# A minibinder against the 2'-5' RNA ligase of Acrasis kona

The starting design was a helical minibinder of 63 residues, set against the 2'-5' RNA ligase of Acrasis kona. All structures and effects described here came from computation, with no experimental measurement.

Target sequence: MTKKQAKNTDQTKLIKPSMLSAACIVPPKSVWDQIQRIRSEHDKSYNRWMPHINLLYPFVPPNCFEDAVKSLESDLTFKQLRPFNVIMQNIQYKDDAKYLNVFPQEVEQTSTTIIKVQSTLQKCFPHCSHTGGSIFSPHLTLGQFEKEEISFHSRSIQEEWIPIEFLVTEIHFLSRKSTSDPFQITKVIKLPS

Starting binder: MMTREEIFRYILENMTDEELVQLQKKLMRKLKRNGELSIEEEELLDVLFDVMSEKGIEPFIVD

The binder met the target mainly through its second and third helices and the loop between them. Helix 2 lay along the target's Y57, P58, Y99 and H130. Helix 3 ran from the target's R48 and R176, across the nonpolar side chains of M19 and P17, to K16. Each round mutated the parent sequence, meaning the best design up to then, and was compared with it.

## The arginine site and the interhelical loop

Round 1 combined E42→W + L45→T in helix 3. The binder's E42 had formed salt bridges with the target's R48 and R176, hydrogen-bonded to Y57 and touched M19 and T179, while binder L45 rested on M19. By the model, the variant was far less likely to bind. It had no reliable placement, so new contacts could not be read. Lost charge pairing, tryptophan's bulk or poorer cover of M19 could each have contributed.

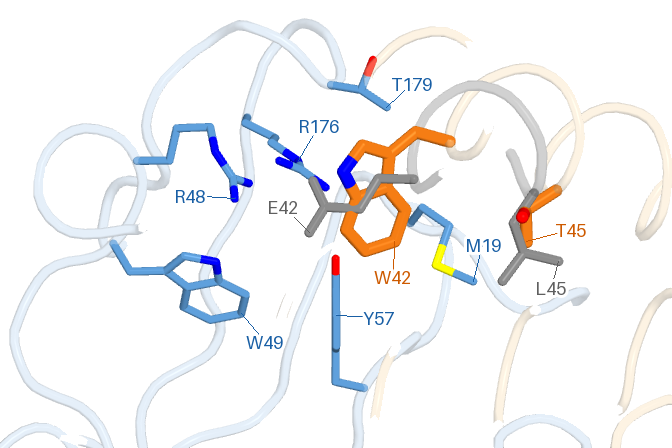
E42→W + L45→T near target M19, R48, Y57 and R176, with old side chains gray, new ones orange and target residues blue. Here and below, any dashes link polar atoms that lie close in one sampled model; only those that persist from model to model count as bonds in the text.

Round 2 tried L37→K + E42→D. Binder L37 had only grazed target M19 and R48, beside the salt bridges of E42. Binding became much less likely in the model, again without a dependable pose. Aspartate keeps the charge but may have been too short to reach both arginines, and the lysine may have been repelled by R48.

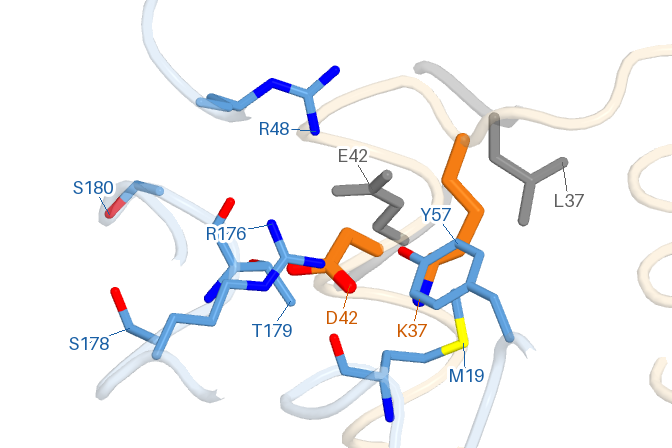
L37→K + E42→D laid onto the parent's pose, near target M19, R48, Y57 and R176.

Round 3 made the single mutation N34→D at the end of helix 2, where the asparagine had leaned on target Y99. The model judged this design more likely to bind, and it became the parent sequence. D34 made a backbone hydrogen bond to Y99. Its negative charge may also have suited the neighboring target K98.

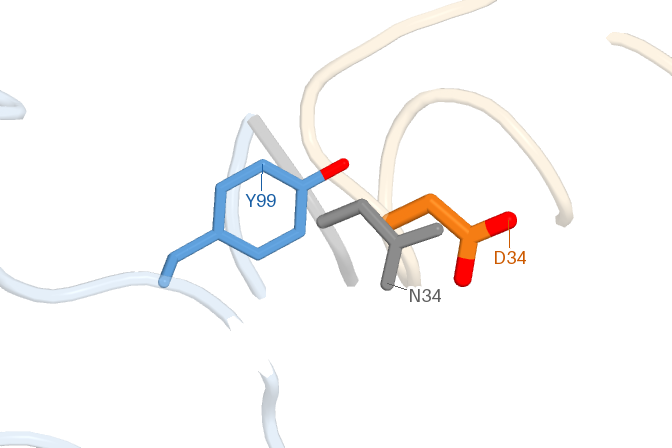
N34→D beside target Y99.

Round 4 paired E36→V + D46→E. In the parent, binder E36 had a salt bridge to target K98 and both touched and hydrogen-bonded to Y99. Binder D46 lay against M19 and hydrogen-bonded to its backbone. The pair raised the modelled likelihood of binding, and both mutations were carried forward.

The binder settled differently, with V36 against target Q144 and the L37 backbone bonded to R48, while binder P59 left target H127. E46 kept the M19 contacts, touched L20, and added a hydrogen bond to S18 and a salt bridge to K16. Glutamate's extra methylene plausibly let it reach more of this loop, though its share could not be separated from the valine's.

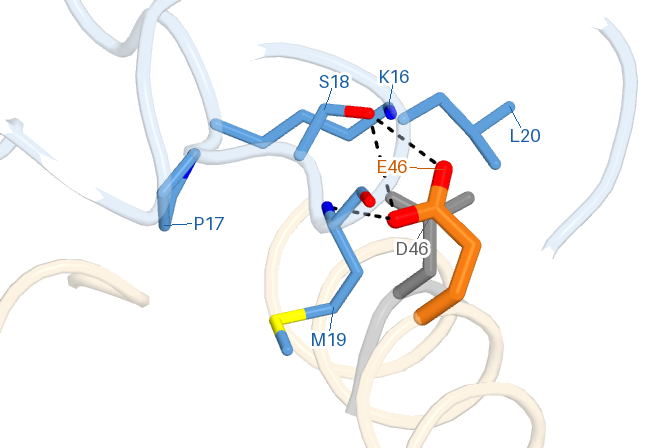
D46→E beside the target loop from K16 to L20.

## The flanking helices and the tail

Round 5 introduced K32→Q + S38→E + F49→H. Binder K32 had hydrogen-bonded to target Y99 through backbone and also to S134, S38 had brushed R48, and F49 had covered P17, M19 and P58. This variant was predicted to be far less likely to bind.

In a shifted pose, Q32 bonded to the backbone of target G132 and G133, E38 skimmed K44, and H49 kept only P17. Binder V36 and I39 lost their hold on target Q144 and T179, respectively. A polar imidazole was probably a poor substitute for phenylalanine on a nonpolar patch, although the other mutations may have contributed.

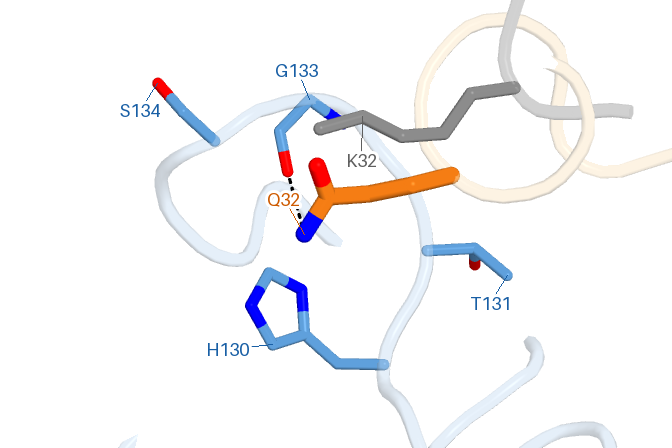
K32→Q near target H130, T131, G133 and S134.

Round 6 tested L31→V + V62→Y. Binder L31 had sat against target Y57, and V62 had lightly touched H130 through G132. The design was about as likely to bind as before, by the model, and the parent stayed. V31 met target T131 instead, and Y62 just reached S129. Binder F60 gained contact with target P58 and C128 while K32 lost its S134 bond, so gains and losses may have cancelled.

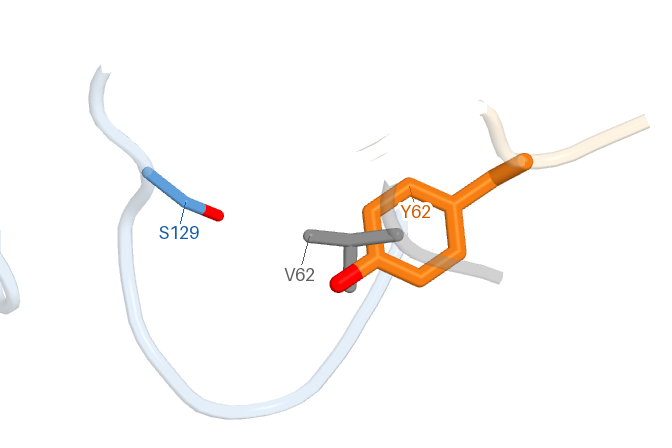
V62→Y near target S129, with the parent binder laid onto the new pose.

Round 7 brought together E54→D + K55→R + I61→L, in helix 3 and the tail. None of these binder residues had touched the target consistently. The model rated the result more likely to bind, and all three mutations entered the parent sequence. The new side chains made no lasting contact either, so the interface contacts did not explain the gain.

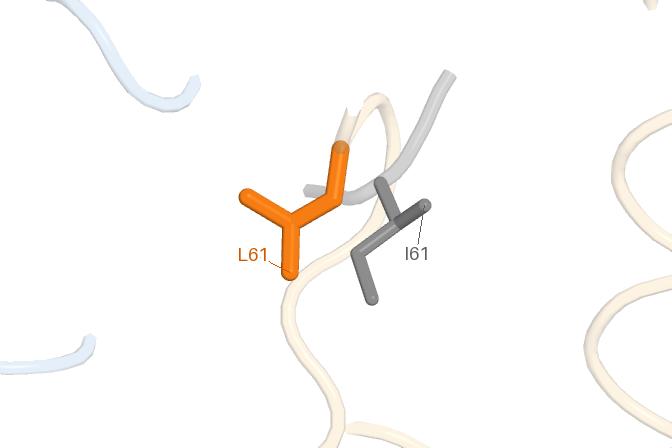
I61→L, with no target residue close enough to be drawn.

Round 8 applied S38→N + E46→K + F49→S. Binder S38 had been at the fringe of target R48, E46 had engaged S18, M19 and L20, and F49 had spanned P17, M19 and P58. The predicted chance of binding fell steeply, and the model found no convincing arrangement. Reversing the charge near target K16 and removing the aromatic ring were both plausible causes.

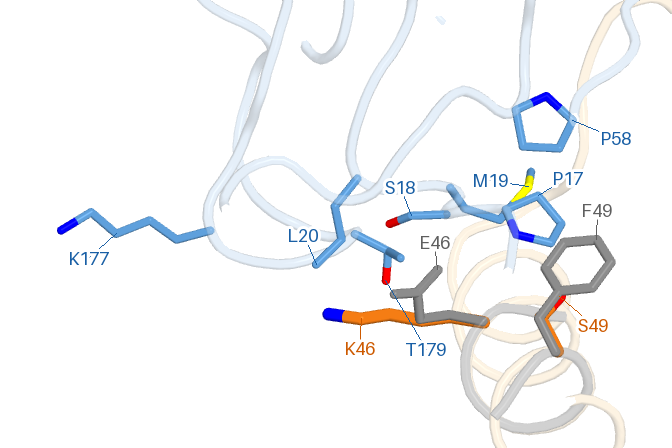
E46→K + F49→S laid onto the parent's pose, near target P17, S18, M19, L20 and P58.

Round 9 examined M28→V + E58→S. Binder M28 had by now only slight contact with target P58, and binder E58 lay against L14. According to the model, the variant was less likely to bind. Neither shorter side chain stayed in touch with the target, and the bond from binder K32 to S134 disappeared, although F60 picked up target H127. Reduced reach at the edge of the interface may have accounted for the loss.

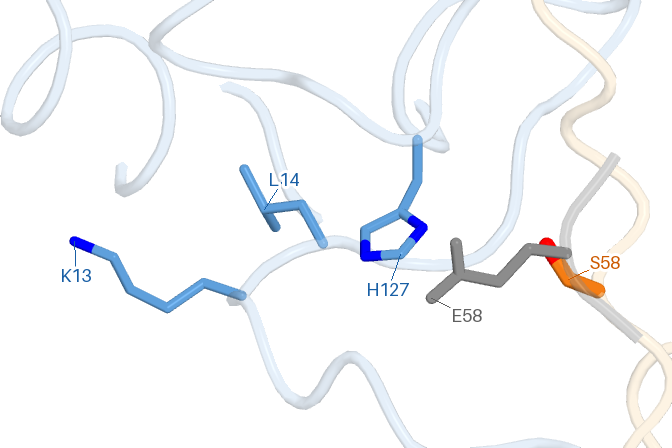
E58→S near target K13, L14 and H127.

## The Y99 region and the M19 loop

Round 10 combined the reversion D34→N with S38→E + E46→L. Binder D34 had been loosely touching target K98, Y99 and Q144, S38 had skirted R48, and E46 had hydrogen-bonded to S18 and the M19 backbone. The model made this design much less likely to bind.

L46 still touched target M19 and L20, but a leucine side chain cannot form hydrogen bonds. The binder moved, bringing N34 and V36 onto target Y99 and E38 just within reach of K44, and the backbone bonds from binder K32 and R33 to Y99 and K98 were lost. Weakened polar anchoring on both helices was a reasonable explanation.

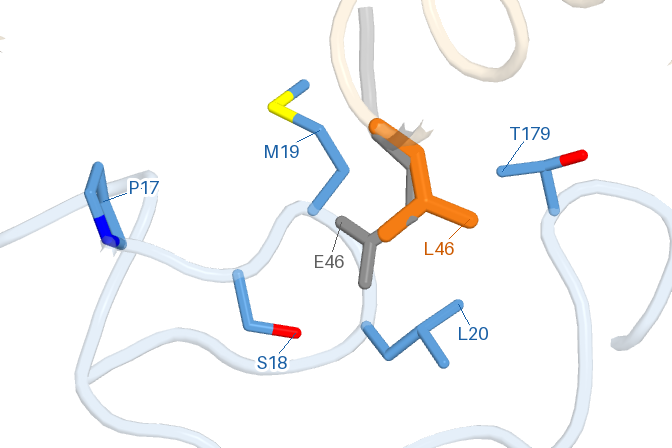
E46→L near target P17, S18, M19, L20 and T179.

Round 11 tried E13→D + R33→Q. Binder E13, in helix 1, had no regular partner on the target. R33 had made a backbone-to-backbone hydrogen bond with target K98, with their positive charges close together. The modelled likelihood of binding was essentially unchanged, and the parent was kept. Q33 preserved that bond and removed the like-charge pairing, suggesting that the main chain mattered more here than the side chain.

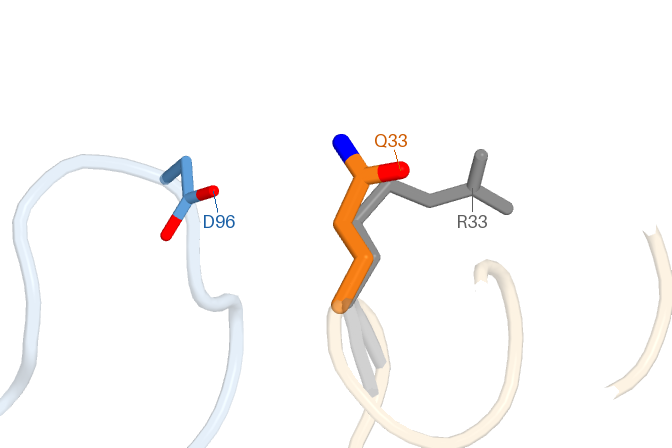
R33→Q near target D96.

Round 12 changed only V36→A, in the binder's interhelical loop, where valine had nestled against target K44 and Q144. This left the design less likely to bind, by the model. Alanine touched Y99 instead, the binder shifted, and K32 and R33 lost their hydrogen bonds to target Y99, S134 and K98. Valine's branched side chain therefore seemed to help hold helix 2 in position.

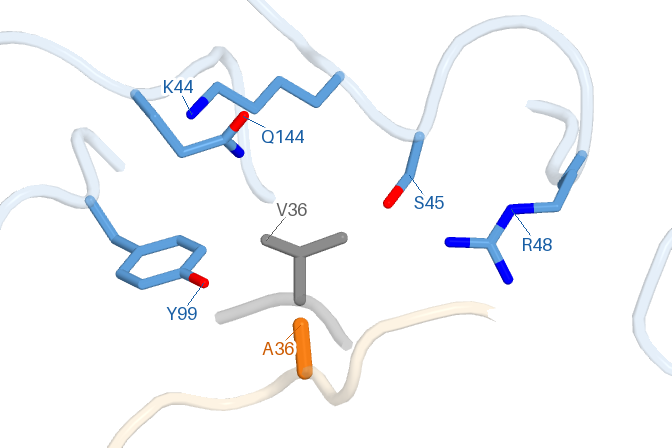
V36→A among target K44, S45, R48, Y99 and Q144.

## Helix 3 beside T179 and the arginines

Round 13 made E43→S, at a binder residue that had only glancing contact with target T179. The model found binding less likely. Serine grazed T179 much as before, but the backbone bond from binder I39 to T179 was lost, as was the contact of F60 with target P17, while F49 and L61 gained contacts. The effect may have been indirect, since serine supports a helix less well and removes negative charge near a basic surface.

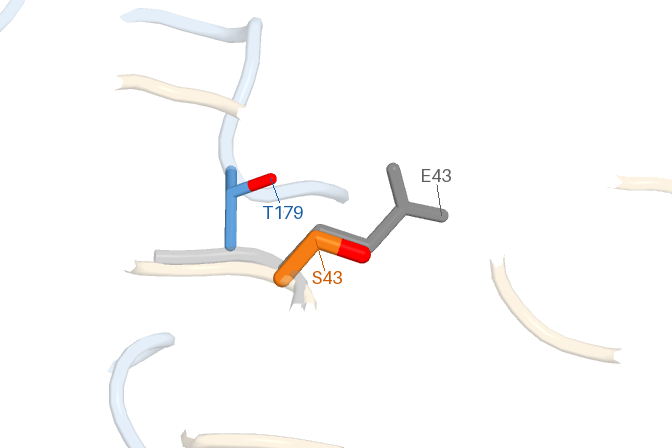
E43→S beside target T179.

Round 14 paired E42→Q + E58→D. Binder E42 still bridged target R48 and R176, bonded to Y57 and touched T179, and binder E58 rested on L14. The variant was far less likely to bind in the prediction.

Q42 touched target M19 and T179 and hydrogen-bonded to R176, but the salt bridges and the Y57 bond were gone. D58 traded L14 for a hydrogen bond to H127, and binder R33 and V36 lost target K98 and K44. Because glutamine nearly matches glutamate in shape, the missing charge was the leading suspect, though the round did not isolate it.

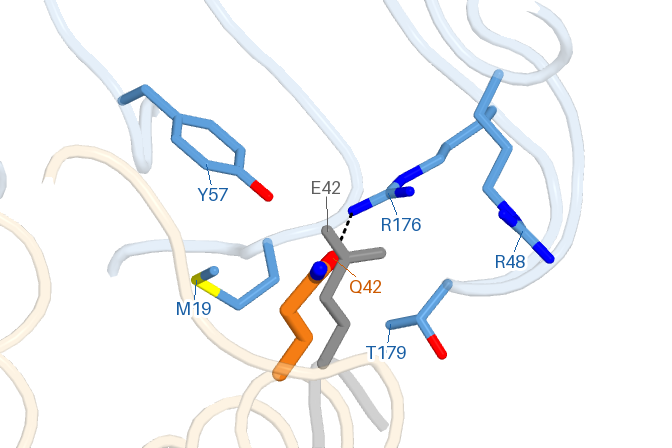
E42→Q among target M19, R48, Y57, R176 and T179.

Round 15 tested E42→Y + F49→H, replacing the binder's partner for target R48 and R176 and its cover for P17, M19 and P58. Binding was computed to be far less likely, and no trustworthy pose emerged. Tyrosine cannot supply the salt bridges and histidine is more polar than phenylalanine, so both sites may have suffered.

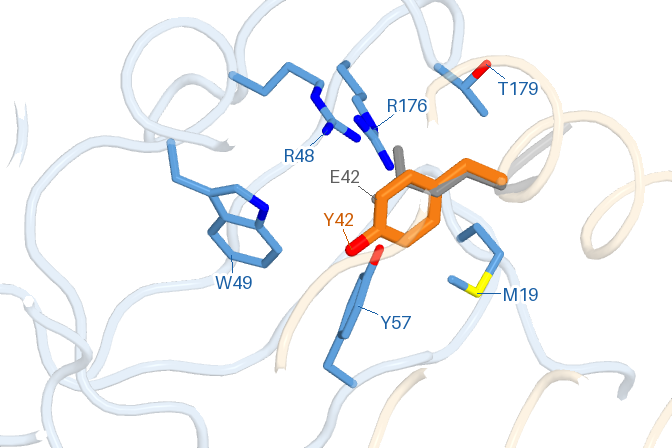
E42→Y laid onto the parent's pose, near target M19, R48, W49, Y57 and R176.

## What the predictions favor

The best design overall came from round 7 and carried N34→D + E36→V + D46→E + E54→D + K55→R + I61→L. By the model, it was far more likely to bind than the starting design, and its interface was confidently predicted.

Final binder: MMTREEIFRYILENMTDEELVQLQKKLMRKLKRDGVLSIEEEELLEVLFDVMSDRGIEPFLVD

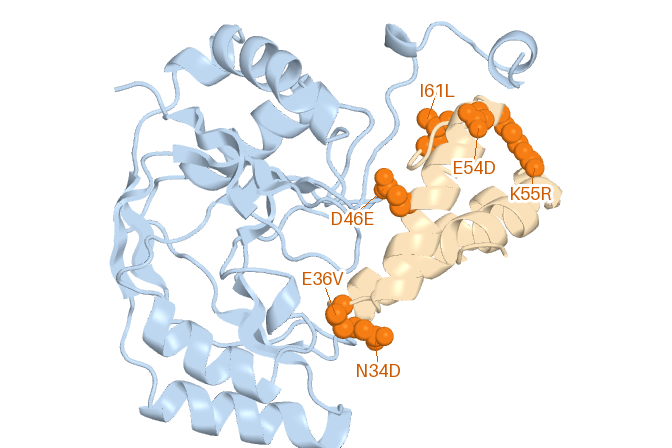
The final complex, with the target pale blue, the binder pale orange and side chains that differ from the start as orange spheres.

The predictions favored a binder with glutamate at position 42, facing target R48, R176 and Y57. They also favored glutamate at 46, bonding to target S18 and the M19 backbone, and phenylalanine at 49 over target P17, M19 and P58. Replacements of these residues always came with other mutations, so their individual weights remained uncertain. Binder L45 on target M19 and D50 beside K16 completed this face.

Single mutations supported aspartate over asparagine at binder position 34, valine over alanine at 36, and glutamate over serine at 43. Backbone bonds to target K98, Y99 and T179 appeared worth preserving, whereas positions 31, 33 and 62 tolerated the substitutions tried. The predictions argued against a shorter, neutral or aromatic residue at 42, a positive or purely nonpolar one at 46, and a polar one at 49.